# Nanobody substitutions against a Rhodobacterales antibiotic biosynthesis monooxygenase

Target sequence: MYARITRYQIKSGHIDAAKAQAEAMKADIMALPGIKRFVNAIRDDGSGYIVTLVSSQAEAEASLPRVREIWGKMAEHLDGMPTPEGFDVVAQWENT

Starting nanobody, numbered sequentially along the chain: QVQLQESGGGLVQAGGSLRLSCAASRSTDGFLMMNWYRQPPGMQRELVATIAAGGSTNYADSVKGRFTISRDRARNTVYLQMNSLKPEDTGVYYCNAWVFADRTVALEDYWGQGTQVTVSS

Every structure and outcome here came from computational prediction, with nothing measured in an assay.

## Design 1: S56->N/D109->I

S56->N/D109->I was predicted to diminish binding sharply relative to the starting nanobody. Binder S56, in CDR2, had only grazed target E76, while D109, in CDR3, had packed against target M81. The variant had no reliable pose, so its new contacts could not be read. Isoleucine might seem a good partner for methionine, but its branched, uncharged side chain may have suited the loop less well than aspartate. Neither substitution was kept.

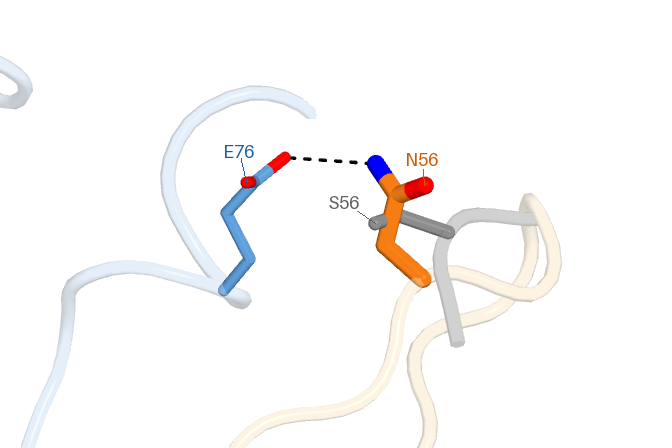
S56->N with target E76, showing the old side chain in gray, the new one in orange and target residues in blue. In every panel, a dashed line is a polar contact in that particular model; only those that persist from model to model count as bonds in the text.

## Design 2: G54->L/R103->N/T104->S

With G54->L/R103->N/T104->S, predicted affinity rose above the start. In CDR2, G54 had only brushed target G72, whereas leucine packed against both G72 and K73. Binder A52 also gained contact with target A75. In CDR3, position 103 stayed at the fringe of target L64 and R68, and S104 kept the backbone hydrogen bond to R68.

A helix glycine leaves room for a partner's side chain, so the leucine was a plausible source of the gain, although it was not tested alone. This became the running best.

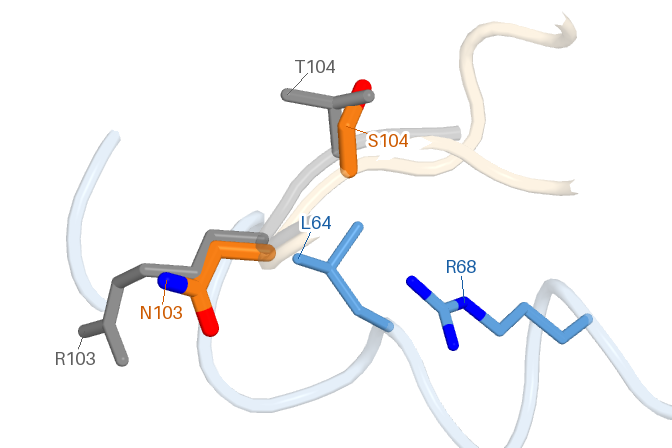
T104->S and R103->N beside target L64 and R68.

## Design 3: W98->L/L107->V

The calculation strongly disfavored W98->L/L107->V against design 2. In CDR3, W98 had covered target L78, G80 and M81, and L107 had rested on M81 and P82. Both replacements were hydrophobic but smaller, and the complex could no longer be placed with confidence. Shrinking two residues around the same methionine probably left that patch poorly covered.

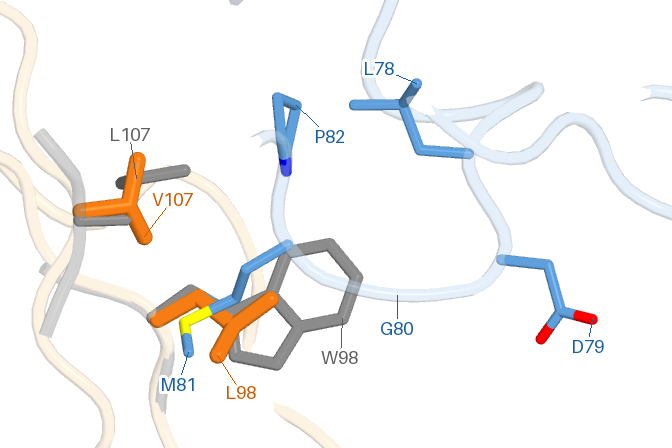
W98->L and L107->V laid onto the earlier design's pose, with target L78, D79, G80, M81 and P82.

## Design 4: L54->I/S56->N/N58->S

L54->I/S56->N/N58->S, all in CDR2, was expected to reduce affinity compared with design 2. Isoleucine kept contact with target G72 and K73 and added E69. S58 hydrogen-bonded to target K11 and packed on E76, where N58 had only skimmed K11 and H14. However, N56 gave up the hydrogen bond and packing that S56 had made with E76 in design 2, and lay loosely near G72 and K73.

The pose also shifted. Binder L32, A52 and W98 gained target R68, G72 and P82, respectively, but L32 and A52 left A75, and binder A101 lost its backbone hydrogen bond to R68. The new contacts apparently did not make up for the old, and design 2 stayed.

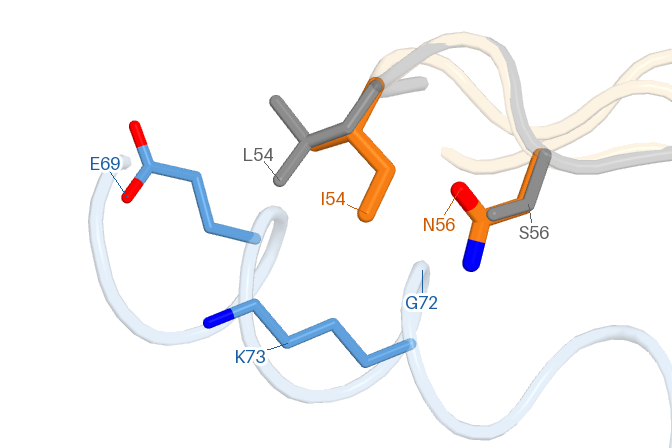
L54->I and S56->N near target E69, G72 and K73, with the old binder laid onto the new pose.

## Design 5: M34->V/A106->K

M34->V/A106->K was predicted to boost binding over design 2. Position 34, in CDR1, had no consistent target contact before or after, and position 106, in CDR3, only grazed target P84 with either side chain. The contacts did not explain the gain, though an indirect effect on loop shape was possible. Both substitutions were carried into the new running best.

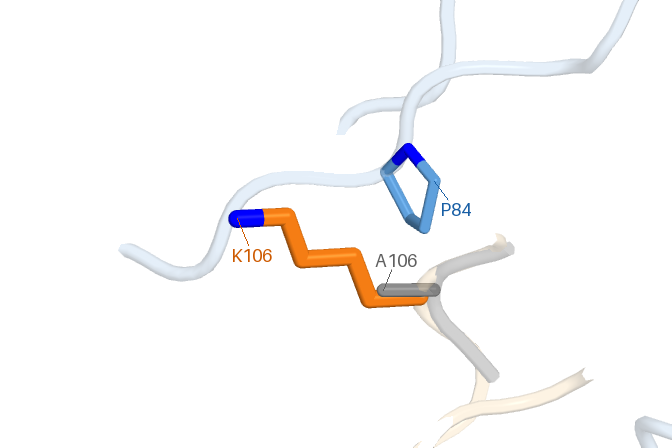
A106->K beside target P84.

## Design 6: L32->E/V105->A/L107->T

Predicted affinity fell steeply from design 5 with L32->E/V105->A/L107->T, and no dependable pose emerged. Binder L32, in CDR1, had packed on target W71 and A75. In CDR3, V105 had sat among target R4, L64, V67 and P84, and L107 against M81 and P82. Making these three hydrophobic residues charged, smaller and polar, respectively, probably removed much of the nonpolar fit.

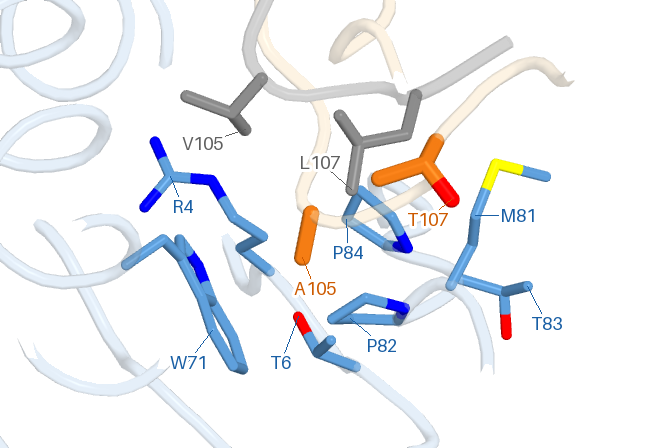
V105->A and L107->T laid onto the earlier design's pose, with target R4, T6, W71, M81, P82, T83 and P84.

## Design 7: N58->D/F100->Q/D109->W

N58->D/F100->Q/D109->W was heavily disfavored by the calculation relative to design 5. Binder N58 had been a marginal neighbor of target K11 and H14, F100 in CDR3 had packed against R68, and D109 against M81. The variant's placement was too uncertain to interpret. Glutamine may have lacked the broad face that phenylalanine offered the arginine, or tryptophan may have crowded M81.

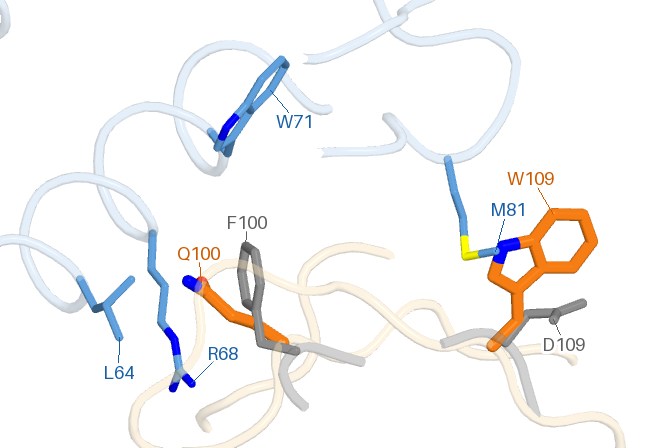
D109->W and F100->Q laid onto the earlier design's pose, with target L64, R68, W71 and M81.

## Design 8: N58->E/N103->Q/D109->A

N58->E/N103->Q/D109->A was expected to reduce affinity greatly against design 5, and gave no trustworthy pose. Binder N58 had lain loosely by target K11 and H14, and N103 by L64 and R68, leaving D109 on M81 as the only firm contact altered. Small, large and branched replacements at 109 had now all accompanied a steep drop. That suggested a role for the aspartate itself, though other residues had changed each time.

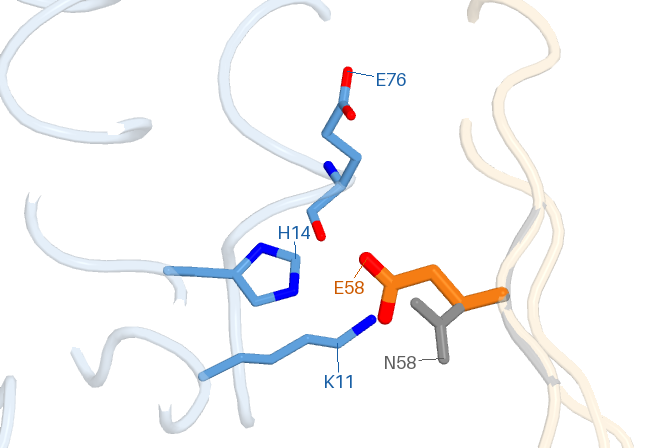
N58->E laid onto the earlier design's pose, with target K11, H14 and E76.

## Design 9: G30->D/L107->F/D109->Q

For G30->D/L107->F/D109->Q, predicted affinity fell far below design 5. G30, in CDR1, had made no lasting target contact, but binder L107 and D109 had both packed on target M81, with L107 also reaching P82. No convincing pose remained. A rigid ring at 107 and a longer, neutral residue at 109 may have disturbed the fit around that methionine.

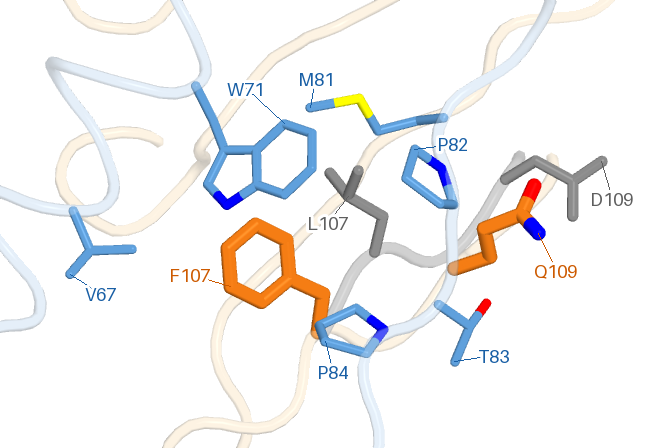
L107->F and D109->Q with target V67, W71, M81, P82, T83 and P84.

## Design 10: G30->D/S56->D/D102->E

The calculation favored G30->D/S56->D/D102->E over design 5. Binder D30 now brushed target R68, which glycine had not. Position 56 traded its hydrogen bond and packing with target E76 for a slight contact with K73. In CDR3, E102 lost the faint contact D102 had made with R68.

The pose shifted: binder L32 and A53 gained packing on target R68, and A52 on G72, while L32 and A52 left A75 and L54 left G72. Placing aspartates near two positive target residues may have helped, but neither made a close contact. The result also showed that the bond from 56 to E76 was dispensable and that D30 could be tolerated. This became the running best.

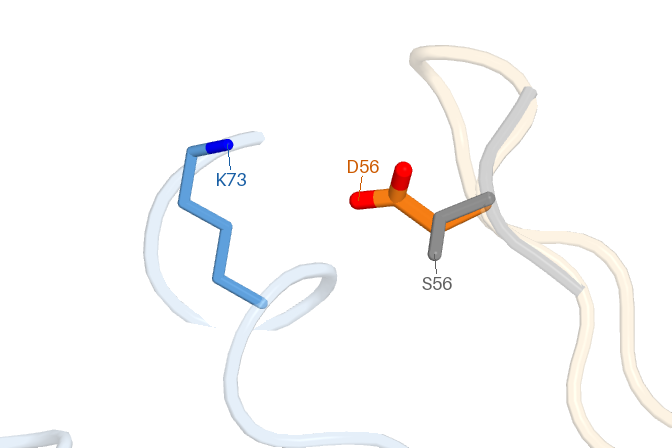
S56->D near target K73, with the old binder laid onto the new pose.

## Design 11: D30->Q/T50->Y

D30->Q/T50->Y was predicted to diminish binding compared with design 10. Binder Q30 made a backbone hydrogen bond with target R68, which D30 had only grazed. At the edge of CDR2, T50 had hardly reached target A75, whereas tyrosine packed on A75 and E76 and hydrogen-bonded to the E76 backbone.

Meanwhile, binder N58 lost the packing on E76 that it had in design 10. Displacing N58 or removing the negative charge near R68 may have outweighed the added bonds. Neither substitution was kept.

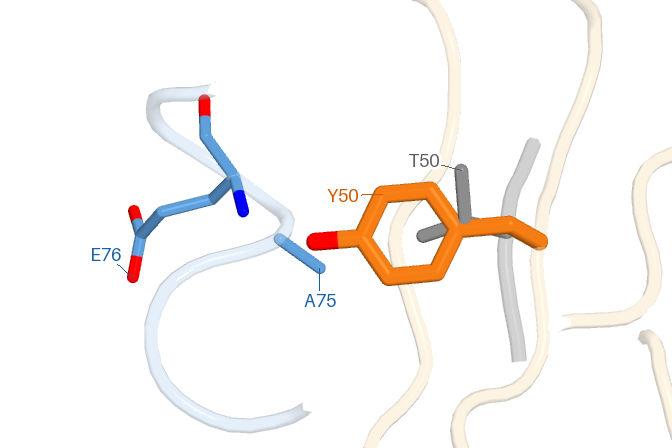
T50->Y with target A75 and E76.

## Design 12: D30->N/L32->E/M33->T

With D30->N/L32->E/M33->T in CDR1, predicted affinity fell a long way from design 10, and the pose became uncertain. Binder D30 had lain near target R68, L32 had packed on R68 and W71, and M33 on A75. Glutamate could in principle pair with the arginine, but it was probably a poor substitute for leucine against the tryptophan, as in design 6. Threonine may also have been too short to reach A75.

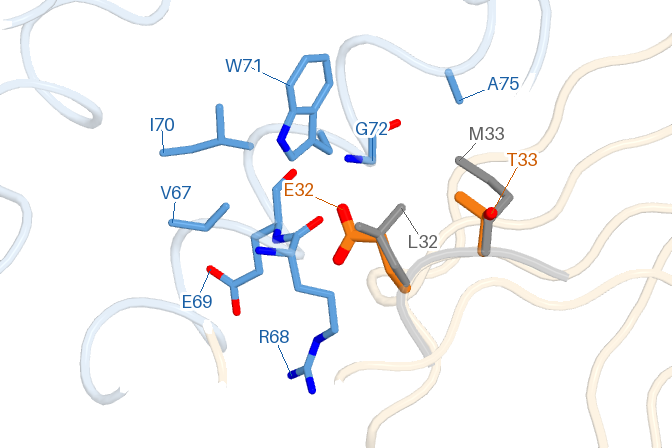
L32->E and M33->T laid onto the earlier design's pose, with target V67, R68, E69, I70, W71, G72 and A75.

## Design 13: D29->S/L107->V/E108->P

D29->S/L107->V/E108->P was strongly disfavored by the calculation against design 10. Binder D29, in CDR1, and E108, in CDR3, had only skimmed target R68 and M81, respectively, while L107 had spanned M81, P82 and P84. No reliable pose was found. Valine may have fallen short of that surface, and the adjacent proline could have distorted the CDR3 backbone.

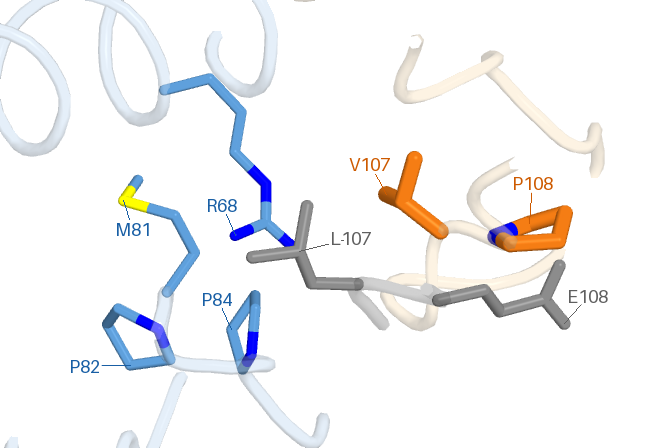
L107->V and E108->P with target R68, M81, P82 and P84.

## Design 14: S104->G/L107->P

S104->G/L107->P was expected to reduce affinity severely relative to design 10, and the nanobody could not be confidently positioned. Binder S104 had by then been only a loose neighbor of target E61 and L64, while L107 had covered M81, P82 and P84. Proline lacks both leucine's reach and a backbone NH, and glycine adds flexibility, so packing and loop shape may both have suffered.

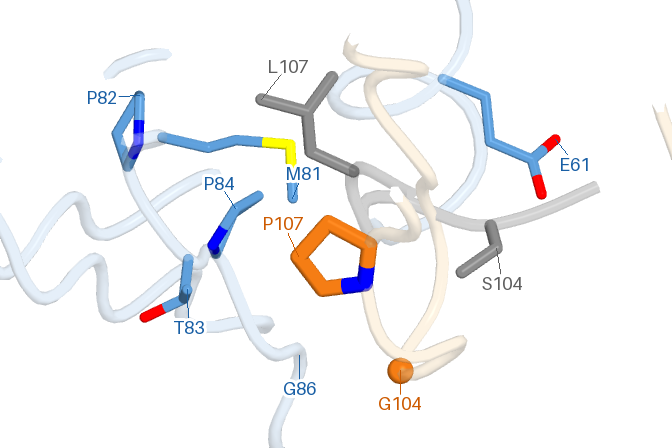
L107->P and S104->G with target E61, M81, P82, T83, P84 and G86.

## Design 15: D30->G/F31->T/N58->L

Predicted affinity fell markedly below design 10 with D30->G/F31->T/N58->L. Binder D30 and F31, in CDR1, had each just brushed target R68, and N58 had packed on E76. The variant yielded no credible pose, and these modest contacts did not readily explain so large a drop. Leucine may have suited the glutamate poorly, or F31 may have been supporting its own loop.

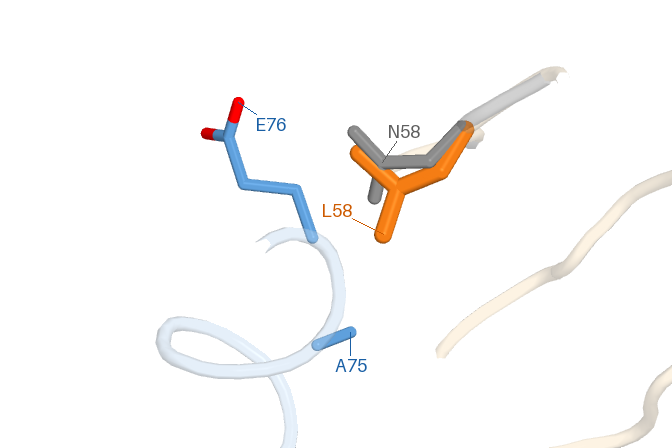
N58->L laid onto the earlier design's pose, with target A75 and E76.

## Design 16: F100->W/N103->R

F100->W/N103->R was predicted to diminish binding greatly compared with design 10. Binder F100 had packed on target L64 and R68, whereas tryptophan kept R68 but exchanged L64 for W71. R103 skimmed target E61, L64 and R68, where asparagine had skimmed only E61.

In the shifted pose, binder L32 gained target A75 and P82, and L54 regained G72. However, L32 and A53 lost R68, and A52 lost G72, undoing the packing gained in design 10. The larger ring may have forced the move, and arginine near target R68 may have added repulsion.

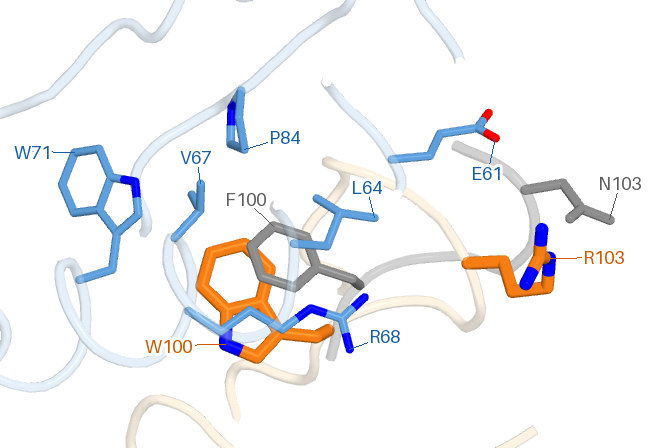
F100->W and N103->R with target E61, L64, V67, R68, W71 and P84.

## Design 17: N58->S/F100->M/L107->F

The calculation disfavored N58->S/F100->M/L107->F by a wide margin against design 10, with no dependable pose. Binder N58 had packed on target E76, F100 on L64 and R68, and L107 on M81, P82 and P84. Both CDR3 replacements remained hydrophobic, which suggested that shape mattered too: methionine lacks a flat ring, and phenylalanine is bulkier than leucine.

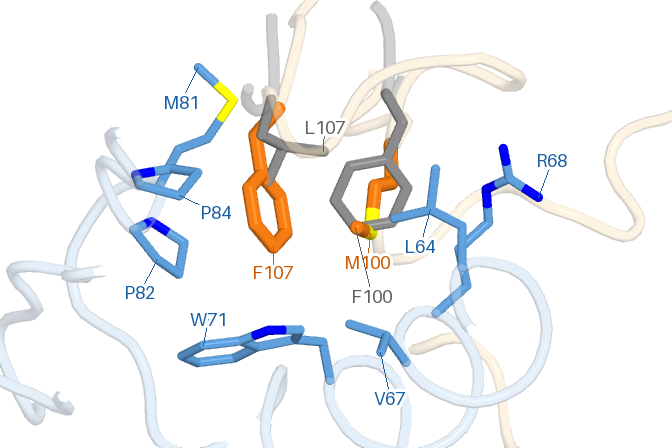
L107->F and F100->M with target L64, V67, R68, W71, M81, P82 and P84.

## The final design and the target's preferences

Design 10 was the overall best, with a confidently modelled interface and predicted binding far above the start. It carried G30->D/M34->V/G54->L/S56->D/D102->E/R103->N/T104->S/A106->K.

Final sequence: QVQLQESGGGLVQAGGSLRLSCAASRSTDDFLMVNWYRQPPGMQRELVATIAALGDTNYADSVKGRFTISRDRARNTVYLQMNSLKPEDTGVYYCNAWVFAENSVKLEDYWGQGTQVTVSS

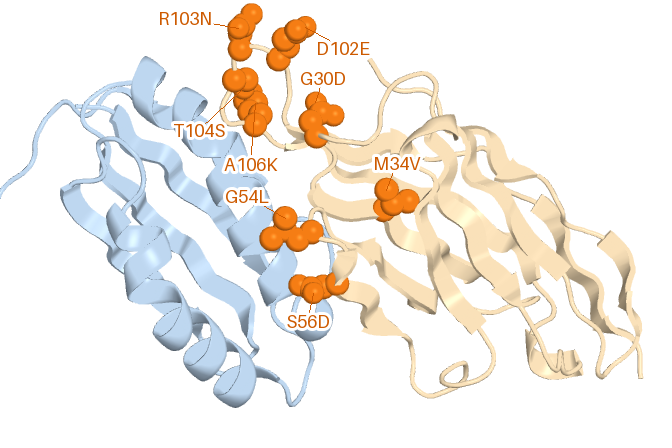
The whole final complex, with the target in pale blue, the binder in pale orange and side chains that differ from the start as orange spheres.

The predictions favored keeping the CDR3 packing residues. Binder W98 provided a large aromatic surface over target G80, M81 and P82, L107 a medium aliphatic side chain on M81, P82 and P84, and D109 a short acidic one beside M81. F100 laid its ring against target L64 and R68, and V105 offered a compact hydrophobic group to R4, A60 and E85.

Along the target helix, the favored binder had hydrophobic L32 on R68 and W71, and M33 on A75. Small A52 and A53 fitted against target G72 and R68, L54 reached E69, and polar N58 met E76. The gains came from changing positions with light or no side-chain contact, including adding aspartates near target R68 and K73.

The predictions argued against shrinking the hydrophobic contacts, putting glutamate at binder 32 or proline in CDR3, and replacing N58, F100, L107 or D109. Extra hydrogen bonds alone did not ensure higher predicted affinity. Since every design changed several residues, these preferences were inferred from combinations, with the most repeated evidence at 58, 100, 107 and 109.